User: The target is a bacterial arsenate reductase: MSVTLYHNPACGTSRNVLAMIRAAGIEPVVVEYLKTPPTRAELDGLAARLVVPVRDLLRVRGTPYAELGLDDPALTDGQILDAIAAHPVLLNRPVVMTDQAARPCRPKEILFEILPQARPATP
The starting binder is a nanobody: EVQLVESGGGVVQPGGSLRLSCAASGFTLSNYNMYWYRQAAGIERELIASILFLGRTKYVDSVKGRFTISRDNSENTMYLQMNSLRAEDTGLYYCAKEEFIYDDDRDDFTSELYWGQGTLVTVSS

This is the structural model for those sequences.
Amino acid sequence: MSVTLYHNPACGTSRNVLAMIRAAGIEPVVVEYLKTPPTRAELDGLAARLVVPVRDLLRVRGTPYAELGLDDPALTDGQILDAIAAHPVLLNRPVVMTDQAARPCRPKEILFEILPQARPATP
Amino acid sequence: EVQLVESGGGVVQPGGSLRLSCAASGFTLSNYNMYWYRQAAGIERELIASILFLGRTKYVDSVKGRFTISRDNSENTMYLQMNSLRAEDTGLYYCAKEEFIYDDDRDDFTSELYWGQGTLVTVSS
């Protein structure tokens, strides 16, 4: 099982999702995307696994989303991925990618939709 | 290091044309919102043309139809083609880069402009 986490350590949701993946006995590949920005090619791989629209990868709060013109609903997936590659702050963290599926996991419980083994065991 | 170097200014007669260049180094120009400003003597710098990250261009009314902003990504250079020049177009022309300064801890950002040195355009008969 291969799990990649696009992670921001300053983000509480991102930290919680990392902890949930580890609690399931999985050590993810952790990509701190603000320090090691994903290339456009890496984003293409992410997009190919997305179970939600590419636009859901865009983070609005706290970013220059509007200033960069990203509120235009006619933008193509390619334009959105170009924007994230150029401005990694736009990535709607945390993003979890398995071999078969990917999506943003906000709130953290959405993780269970693509990684059900991460659900906590009941006593 | 970020640098913006304007060139192409000079003296031209009314009705003439000039092409200004803004050569960028230290960053990829096409990844940012970029602007041309001008400053006539005794007046604040005024925004005259924009080329946004996704390629949209905007102009103030006084230059619309006469000036064209463009960029060449292979040269990392922005241009301002100025046609049908008028005496009131005289001034110092600056290119500017929009910087976004992110505060991850506060989930916030600020915006500021990084300026070139300017190139002088004089339109006189």
């Amino acid at each position: 099982m291969s799990v990649t986490l696009y992670h921001n350590p300053a983000c509480g949701t991102s930290r919680n999702v990392l902890a949930m993946i580890r609690a399931a006995g999985i050590e993810p590949v952790v990509v701190e995307y603000l320090k090691t920005p994903p290339t456009r090619a890496e984003l293409d791989g992410l997009a190919a696994r997305l179970v939600v629209p590419v636009r859901d990868l865009l983070r609005v709060r706290g970013t220059p989303y509007a200033e960069l013109g990203l509120d235009d609903p006619a933008l193509t997936d390619g334009q959105i991925l170009d924007a994230i590659a150029a401005h990694p702050v736009l990535l709607n963290r945390p993003v979890v990618m398995t071999d078969q599926a990917a999506r943003p996991c906000r709130p953290k419980e959405i993780l269970f939709e693509i990684l059900p083994q991460a659900r906590p065991a009941t006593p | 290091e970020v640098q913006l170097v304007e060139s192409g200014g000079g003296v031209v007669q009314p009705g003439g044309s000039l092409r200004l260049s803004c050569a960028a180094s230290g960053f990829t120009l096409s990844n940012y919102n970029m602007y041309w400003y001008r400053q006539a003597a005794g007046i604040e710098r005024e925004l005259i043309a924009s080329i946004l990250f996704l390629g949209r261009t905007k102009y103030v009314d006084s230059v619309k139809g006469r000036f064209t902003i463009s960029r060449d990504n292979s040269e990392n250079t922005m241009y301002l083609q100025m046609n049908s020049l008028r005496a009131e177009d005289t001034g110092l022309y600056y290119c500017a880069k929009e910087e976004f300064i992110y505060d991850d801890d506060r989930d916030d950002f600020t915006s500021e402009l990084y300026w070139g040195q300017g190139t002088l355009v004089t339109v006189s008969s």
Where do they meet?

Advisor: Every structure and binding outcome here is a computational prediction, not a measurement. Numbering runs sequentially along each chain, without an antibody scheme.

The site is largely helical. The binder's CDR3 lays Phe100, Tyr102 and Phe109 around target Pro64, while its Asp107 pairs with target Arg59 and Arg93. CDR2 covers target Leu68, Leu75 and Ala83, and CDR1 reaches target Glu67, Ala86 and His87. This nanobody is our initial working design, and all swaps are in the binder.

User: Is the Phe100 to Asp mutant a stronger binder, a weaker one, or unchanged?

Advisor: A much weaker binder, as predicted. Phe100 rests against target Pro64, Glu67 and Leu68, whereas the mutant cannot be placed reliably on the target. Losing the ring and bringing a negative charge near Glu67 are both plausible causes. Phe100 stays.

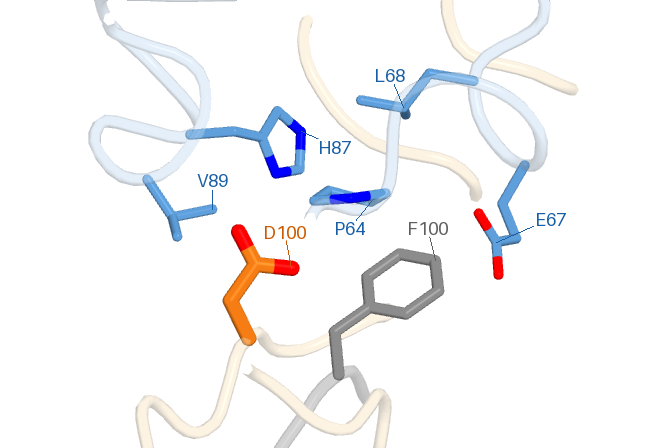
Phe100 to Asp, with the old side chain gray, the new one orange, and target residues including Pro64, Glu67 and Leu68 blue. Throughout, dashed lines are the polar contacts of just the one model drawn; the text counts only contacts that most of the models share.

User: How does Phe53 to Arg rank against the working design?

Advisor: Below it in predicted binding. In CDR2, Phe53 covers target Leu68 and Ala83. Arginine trades that packing for a hydrogen bond to the Leu68 backbone, probably a poor exchange on a nonpolar patch. New CDR3 contacts with target Ala10 and Leu34 do not make up the difference, so the swap is dropped.

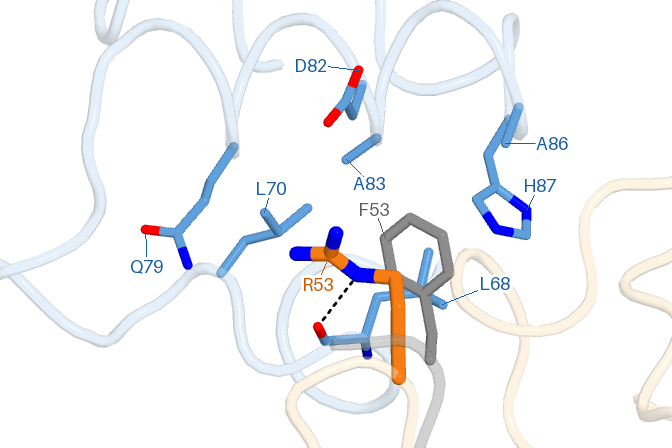
Phe53 to Arg, among target Leu68, Leu70, Ala83 and His87.

User: After Tyr102 to Phe, how well does the nanobody bind?

Advisor: About as well as before, by prediction. Either ring lies against target Pro64 and Val89, suggesting that the hydroxyl adds little. Binder Asp107 gains a salt bridge to target Arg61 without evident benefit. The working design keeps tyrosine.

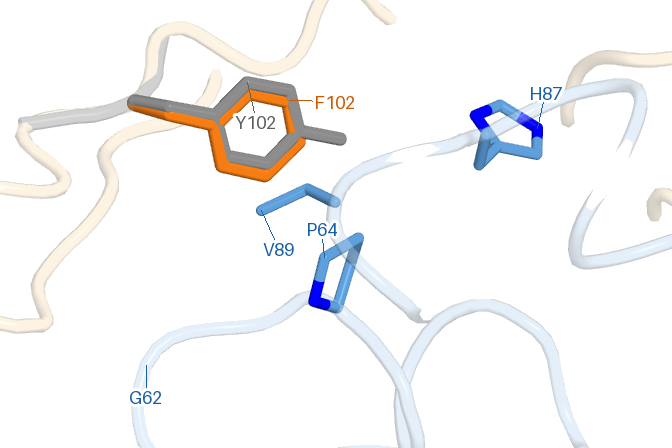
Tyr102 to Phe, beside target Gly62, Pro64, His87 and Val89.

User: Would Phe53 to Met with Asp105 to Phe hurt the binder's grip?

Advisor: No, the pair is predicted to improve it. Met53 keeps the contacts with target Leu68 and Ala83, where its flexible nonpolar chain may fit more easily. Position 105 in CDR3 has no lasting target contact before or after. Elsewhere, binder Leu54 reaches target Leu70, and binder Asp104 hydrogen-bonds to target Asn8. Neither swap can be credited alone, and both enter the working design.

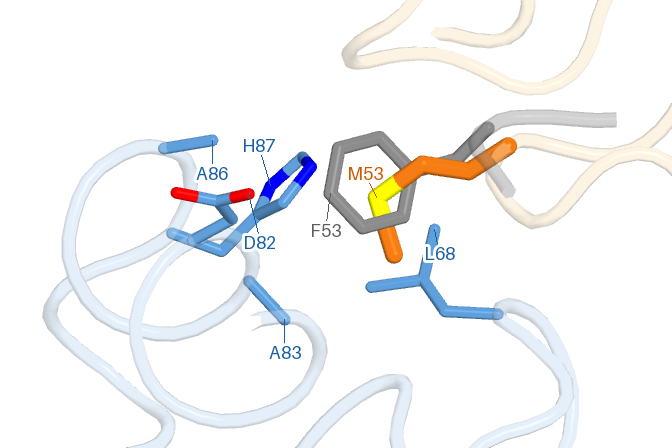
Phe53 to Met, with target Leu68, Ala83 and His87.

User: Take Asn33 to Gln, Met53 to Leu and Asp104 to Glu together: stronger, weaker, or no change?

Advisor: Much weaker in the prediction. Gln33 retains the hydrogen bond to the target Glu67 backbone and adds contact with Leu68, while Leu53 still meets target Leu68 and Ala83. Glu104 gives up the bond to target Asn8 and rests on Ala10. Binder Leu54 also loses target Leu70, and binder Tyr102 loses Pro64. The loops may sit less well, though these modest changes hardly explain so large a drop. None is kept.

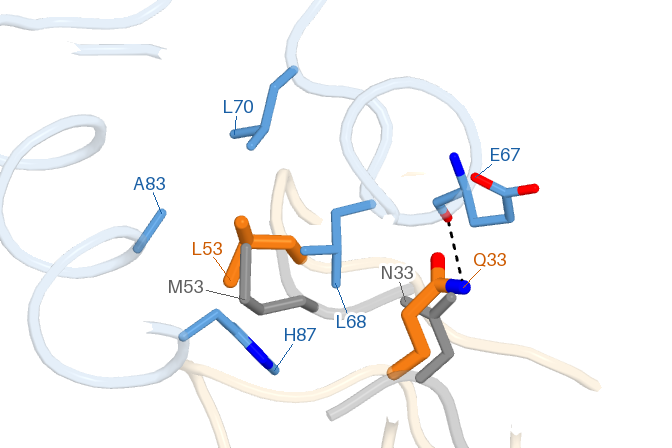
Met53 to Leu and Asn33 to Gln, near target Glu67, Leu68 and Ala83.

User: Where does Asn31 to Asp rank against the working design?

Advisor: Level with it in computed binding. Both versions of this CDR1 residue touch target Ala86 and hydrogen-bond through their backbone to His87, so the side chain's charge may matter little. Asn31 remains.

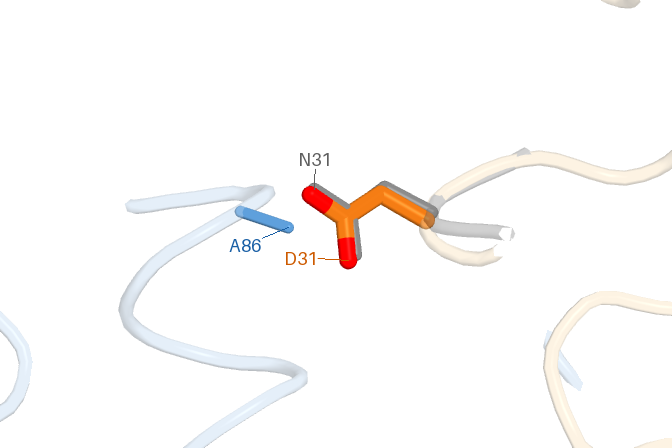
Asn31 to Asp, next to target Ala86.

User: How well does it bind after Phe100 to Gly, Tyr102 to Asp and Phe109 to Thr?

Advisor: Far less well, the predictions say. The three rings surround target Pro64 and extend to Gly62, Thr63, Glu67, Leu68 and Val89. Without them, no dependable binding arrangement emerges. That suggests the aromatic cluster is an anchor, without showing each ring's share. All three rings stay.

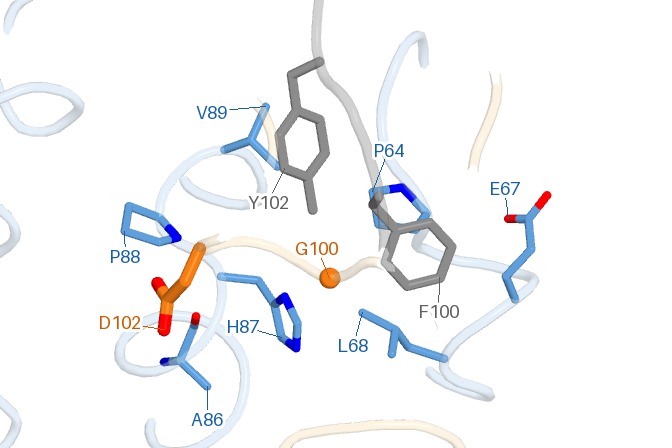
Phe100 to Gly and Tyr102 to Asp, laid onto the working design's pose beside target Pro64, Glu67, Leu68 and Val89.

User: Would Phe100 to Met hurt its grip?

Advisor: Yes, it is expected to weaken binding greatly. Methionine keeps target Pro64 but loses Glu67 and Leu68. Since aspartate also fares badly here, the position seems to need the broad surface of a ring, beyond simply being nonpolar. Phe100 is retained.

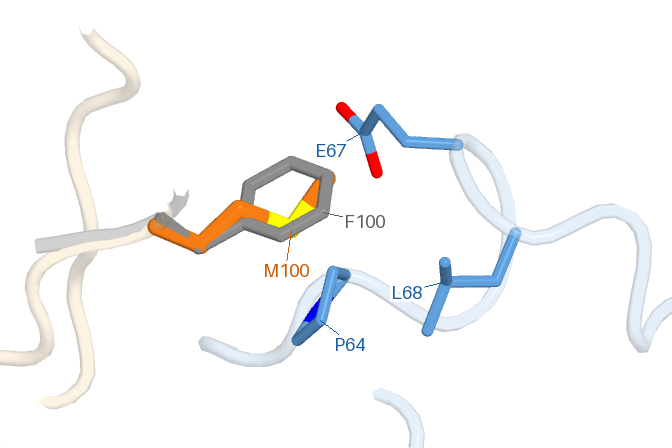
Phe100 to Met, with target Pro64, Glu67 and Leu68.

User: How would you sort Leu54 to Phe: stronger, weaker, or unchanged?

Advisor: Stronger, as modelled. Leucine at this CDR2 position touches target Gly69, Leu70 and Leu75. Phenylalanine lets go of Gly69, keeps both leucines and reaches Gln79 on a helix. The larger ring probably covers this partly nonpolar surface more fully. Phe54 joins the working design.

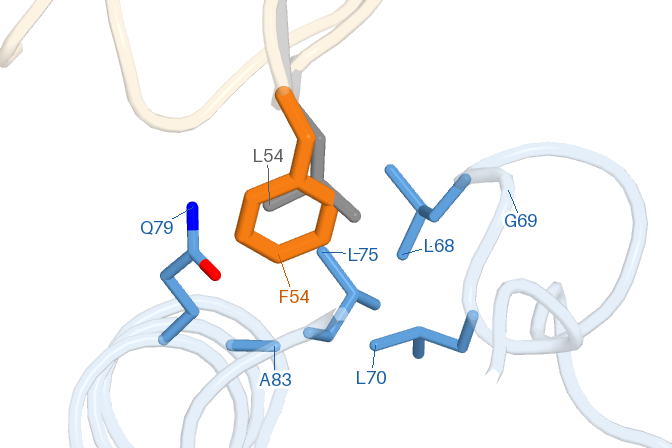
Leu54 to Phe, among target Gly69, Leu70, Leu75 and Gln79.

User: How does a mutant with Asn33 to Thr, Leu52 to Phe and Glu98 to Leu rank?

Advisor: Above the working design in predicted binding. Thr33 preserves the hydrogen bond to the target Glu67 backbone. Two positions with no stable contact now engage: Phe52 lies across target Glu67, Leu68 and Gly69, and Leu98 meets Glu67. Replacing Glu98 may also ease repulsion from that target glutamate.

Nearby, binder Met53 gains a backbone-to-backbone hydrogen bond with target Leu68 and contact with His87, and binder Phe54 reaches Asp82, although the bond to target Asn8 disappears. The gain belongs to the set, and all three swaps carry forward.

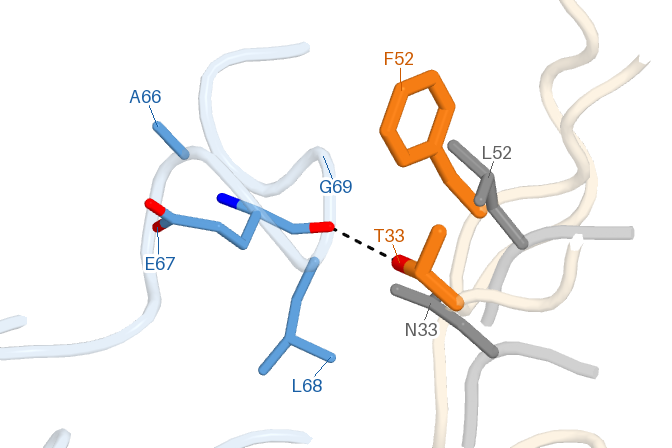
Leu52 to Phe and Asn33 to Thr, beside target Ala66, Glu67, Leu68 and Gly69.

User: After changing only Thr33 back to Asn, how well does it bind?

Advisor: Much less well, by prediction. Either residue bonds to the target Glu67 backbone, but with asparagine, binder Phe52 loses its hold on target Glu67, Leu68 and Gly69. Asparagine serves in the earlier designs with Leu52, so the effect appears to depend on its neighbours: compact threonine may let the Phe52 ring settle. Thr33 stays.

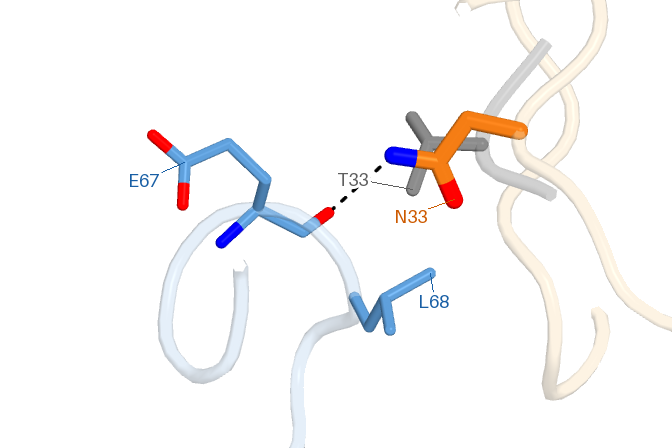
Thr33 to Asn, near target Glu67 and Leu68.

User: Would Asp107 to Trp hurt the grip?

Advisor: No, binding is expected to hold steady. The salt bridges to target Arg59 and Arg93 vanish, but the backbone hydrogen bond to Arg59 survives, and tryptophan leans on target Ala10 and Cys11. Binder Phe105 also gains target Ala10, while binder Arg106 gains Leu34 and a backbone bond to Arg59. Either these contacts compensate or the salt bridges contribute little. The working design keeps Asp107.

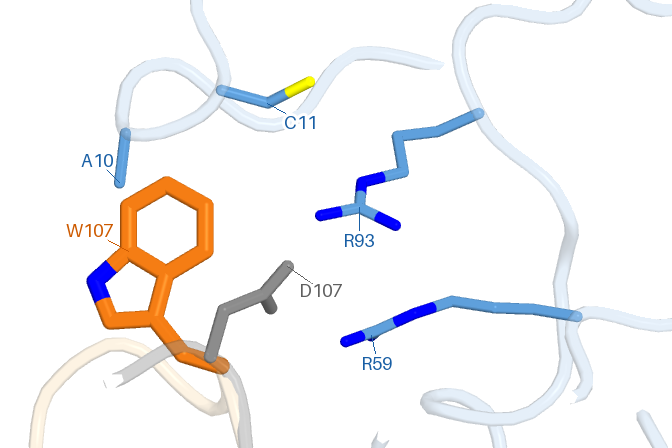
Asp107 to Trp, with target Ala10, Cys11, Arg59 and Arg93.

User: Does Phe54 to Val make a stronger binder, a weaker one, or no difference?

Advisor: A weaker one, as computed. Phe54 now spans target Leu70, Leu75, Gln79, Asp82 and Ala83. Valine reaches only Leu75 and Gln79, and binder Met53 loses target His87. Valine looks too short for this patch and is not adopted.

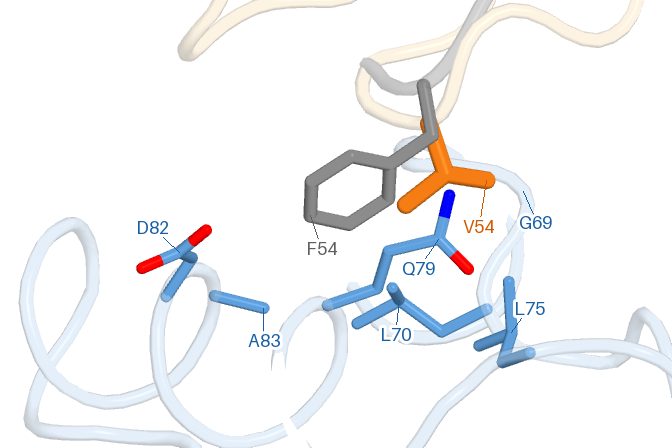
Phe54 to Val, among target Leu70, Leu75, Gln79, Asp82 and Ala83.

User: And where does Phe54 to Leu rank?

Advisor: Below the working design in modelled binding. Leucine holds target Leu70, Leu75 and Gln79 but misses Asp82 and Ala83. Binder Phe52 also loses target Glu67, and binder Asp107 exchanges its backbone bond to Arg59 for a salt bridge with Arg61. Phenylalanine thus outranks leucine in two backgrounds, probably through its greater reach, and it stays.

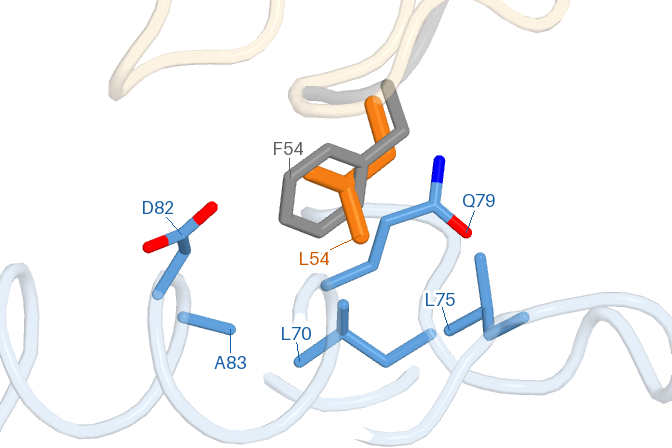
Phe54 to Leu, beside target Leu70, Leu75, Gln79, Asp82 and Ala83.

User: With Asn31 to Leu and Met53 to Pro, how well does it bind?

Advisor: Far less well, according to the prediction. Leu31 keeps the same contacts with target Ala86 and His87. Pro53 still touches target Leu68 but loses the backbone bond to it, along with the packing against Ala83 and His87. Proline lacks an amide hydrogen and constrains the loop, making it the likelier cause, though it is not tested alone. Both swaps are set aside.

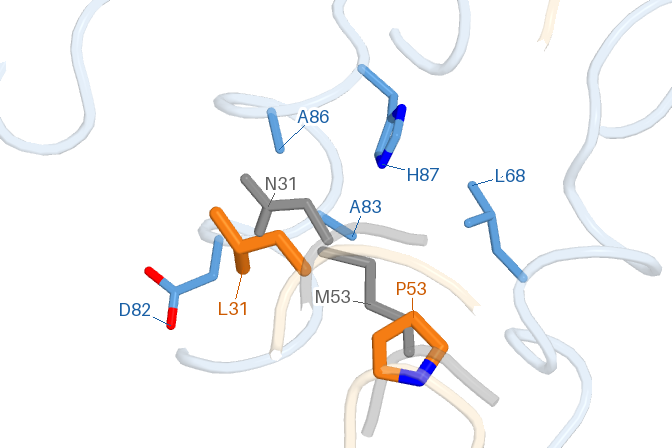
Met53 to Pro and Asn31 to Leu, near target Leu68, Ala83, Ala86 and His87.

User: Would Phe54 to Tyr plus Arg56 to Thr hurt its hold?

Advisor: Yes, predicted binding falls sharply. Tyr54 keeps target Leu70, Leu75 and Gln79 and hydrogen-bonds to the backbone of Gln79 and Ala83, but no longer packs against Asp82 or Ala83. Thr56 loses arginine's salt bridge to target Asp71 and only grazes Asp72. Binder Met53 also loses its packing with target Leu68. The added hydroxyl, the missing charge or both could be responsible. Neither swap is kept.

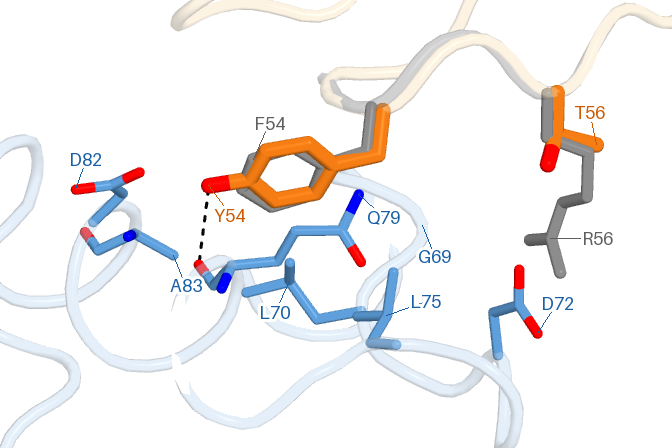
Phe54 to Tyr and Arg56 to Thr, with target Leu70, Asp72, Leu75, Gln79 and Ala83.

User: Sort Arg56 to Ser with Tyr102 to Arg: stronger, weaker, or no change?

Advisor: Weaker, by prediction. Ser56 loses the salt bridge to target Asp71 and finds no consistent partner. Where Tyr102 lies against target Pro64 and Val89, arginine merely brushes Leu34 and Val89. A charge pair and an aromatic contact disappear together, so their costs cannot be separated. The working design is unchanged.

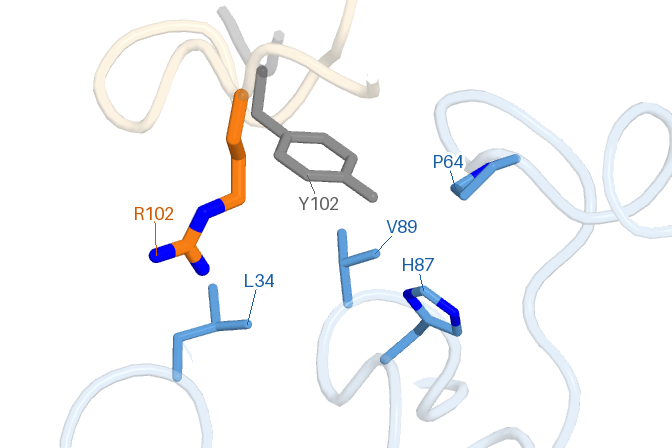
Tyr102 to Arg, beside target Leu34, Pro64, His87 and Val89.

User: Which design is best overall?

Advisor: The working design carrying Asn33 to Thr, Leu52 to Phe, Phe53 to Met, Leu54 to Phe, Glu98 to Leu and Asp105 to Phe. It is predicted to bind far better than the starting nanobody, with a confidently modelled interface.

Its sequence is: EVQLVESGGGVVQPGGSLRLSCAASGFTLSNYTMYWYRQAAGIERELIASIFMFGRTKYVDSVKGRFTISRDNSENTMYLQMNSLRAEDTGLYYCAKLEFIYDDFRDDFTSELYWGQGTLVTVSS

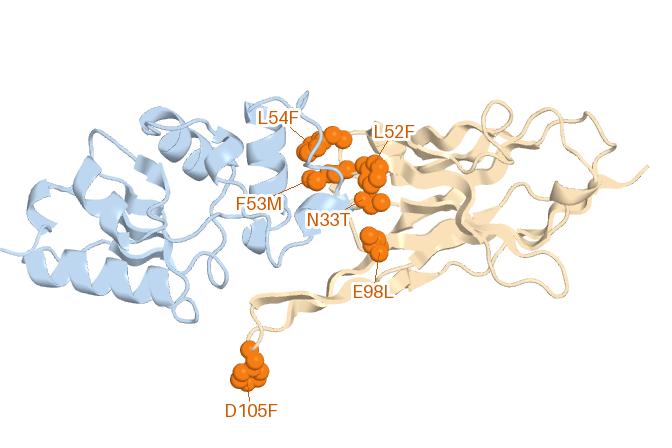
The whole final complex, with the target pale blue, the binder pale orange, and side chains that differ from the start as orange spheres.

User: What does this target want from a binder?

Advisor: The predictions favor broad nonpolar coverage of two neighbouring patches. Around target Pro64, Glu67 and Leu68, they favor binder Phe100, flanked by Phe109 and either tyrosine or phenylalanine at 102. Across target Leu70, Leu75 and the helix bearing Gln79 and Ala83, they favor binder Phe54, beside a nonpolar residue such as methionine at 53. Between the patches, binder Thr33, Phe52 and Leu98 do well as a set, with threonine important in that setting.

Binder Arg56, facing target Asp71, seems worth preserving, although it is never swapped alone. There is more freedom at binder 31, which tolerates aspartate, and at 107, which tolerates tryptophan.

The predictions disfavor removing the ring at 100, shrinking 54, putting arginine or probably proline at 53, and pairing Asn33 with Phe52 and Leu98. On these patches, an added hydrogen bond does not appear to repay lost packing.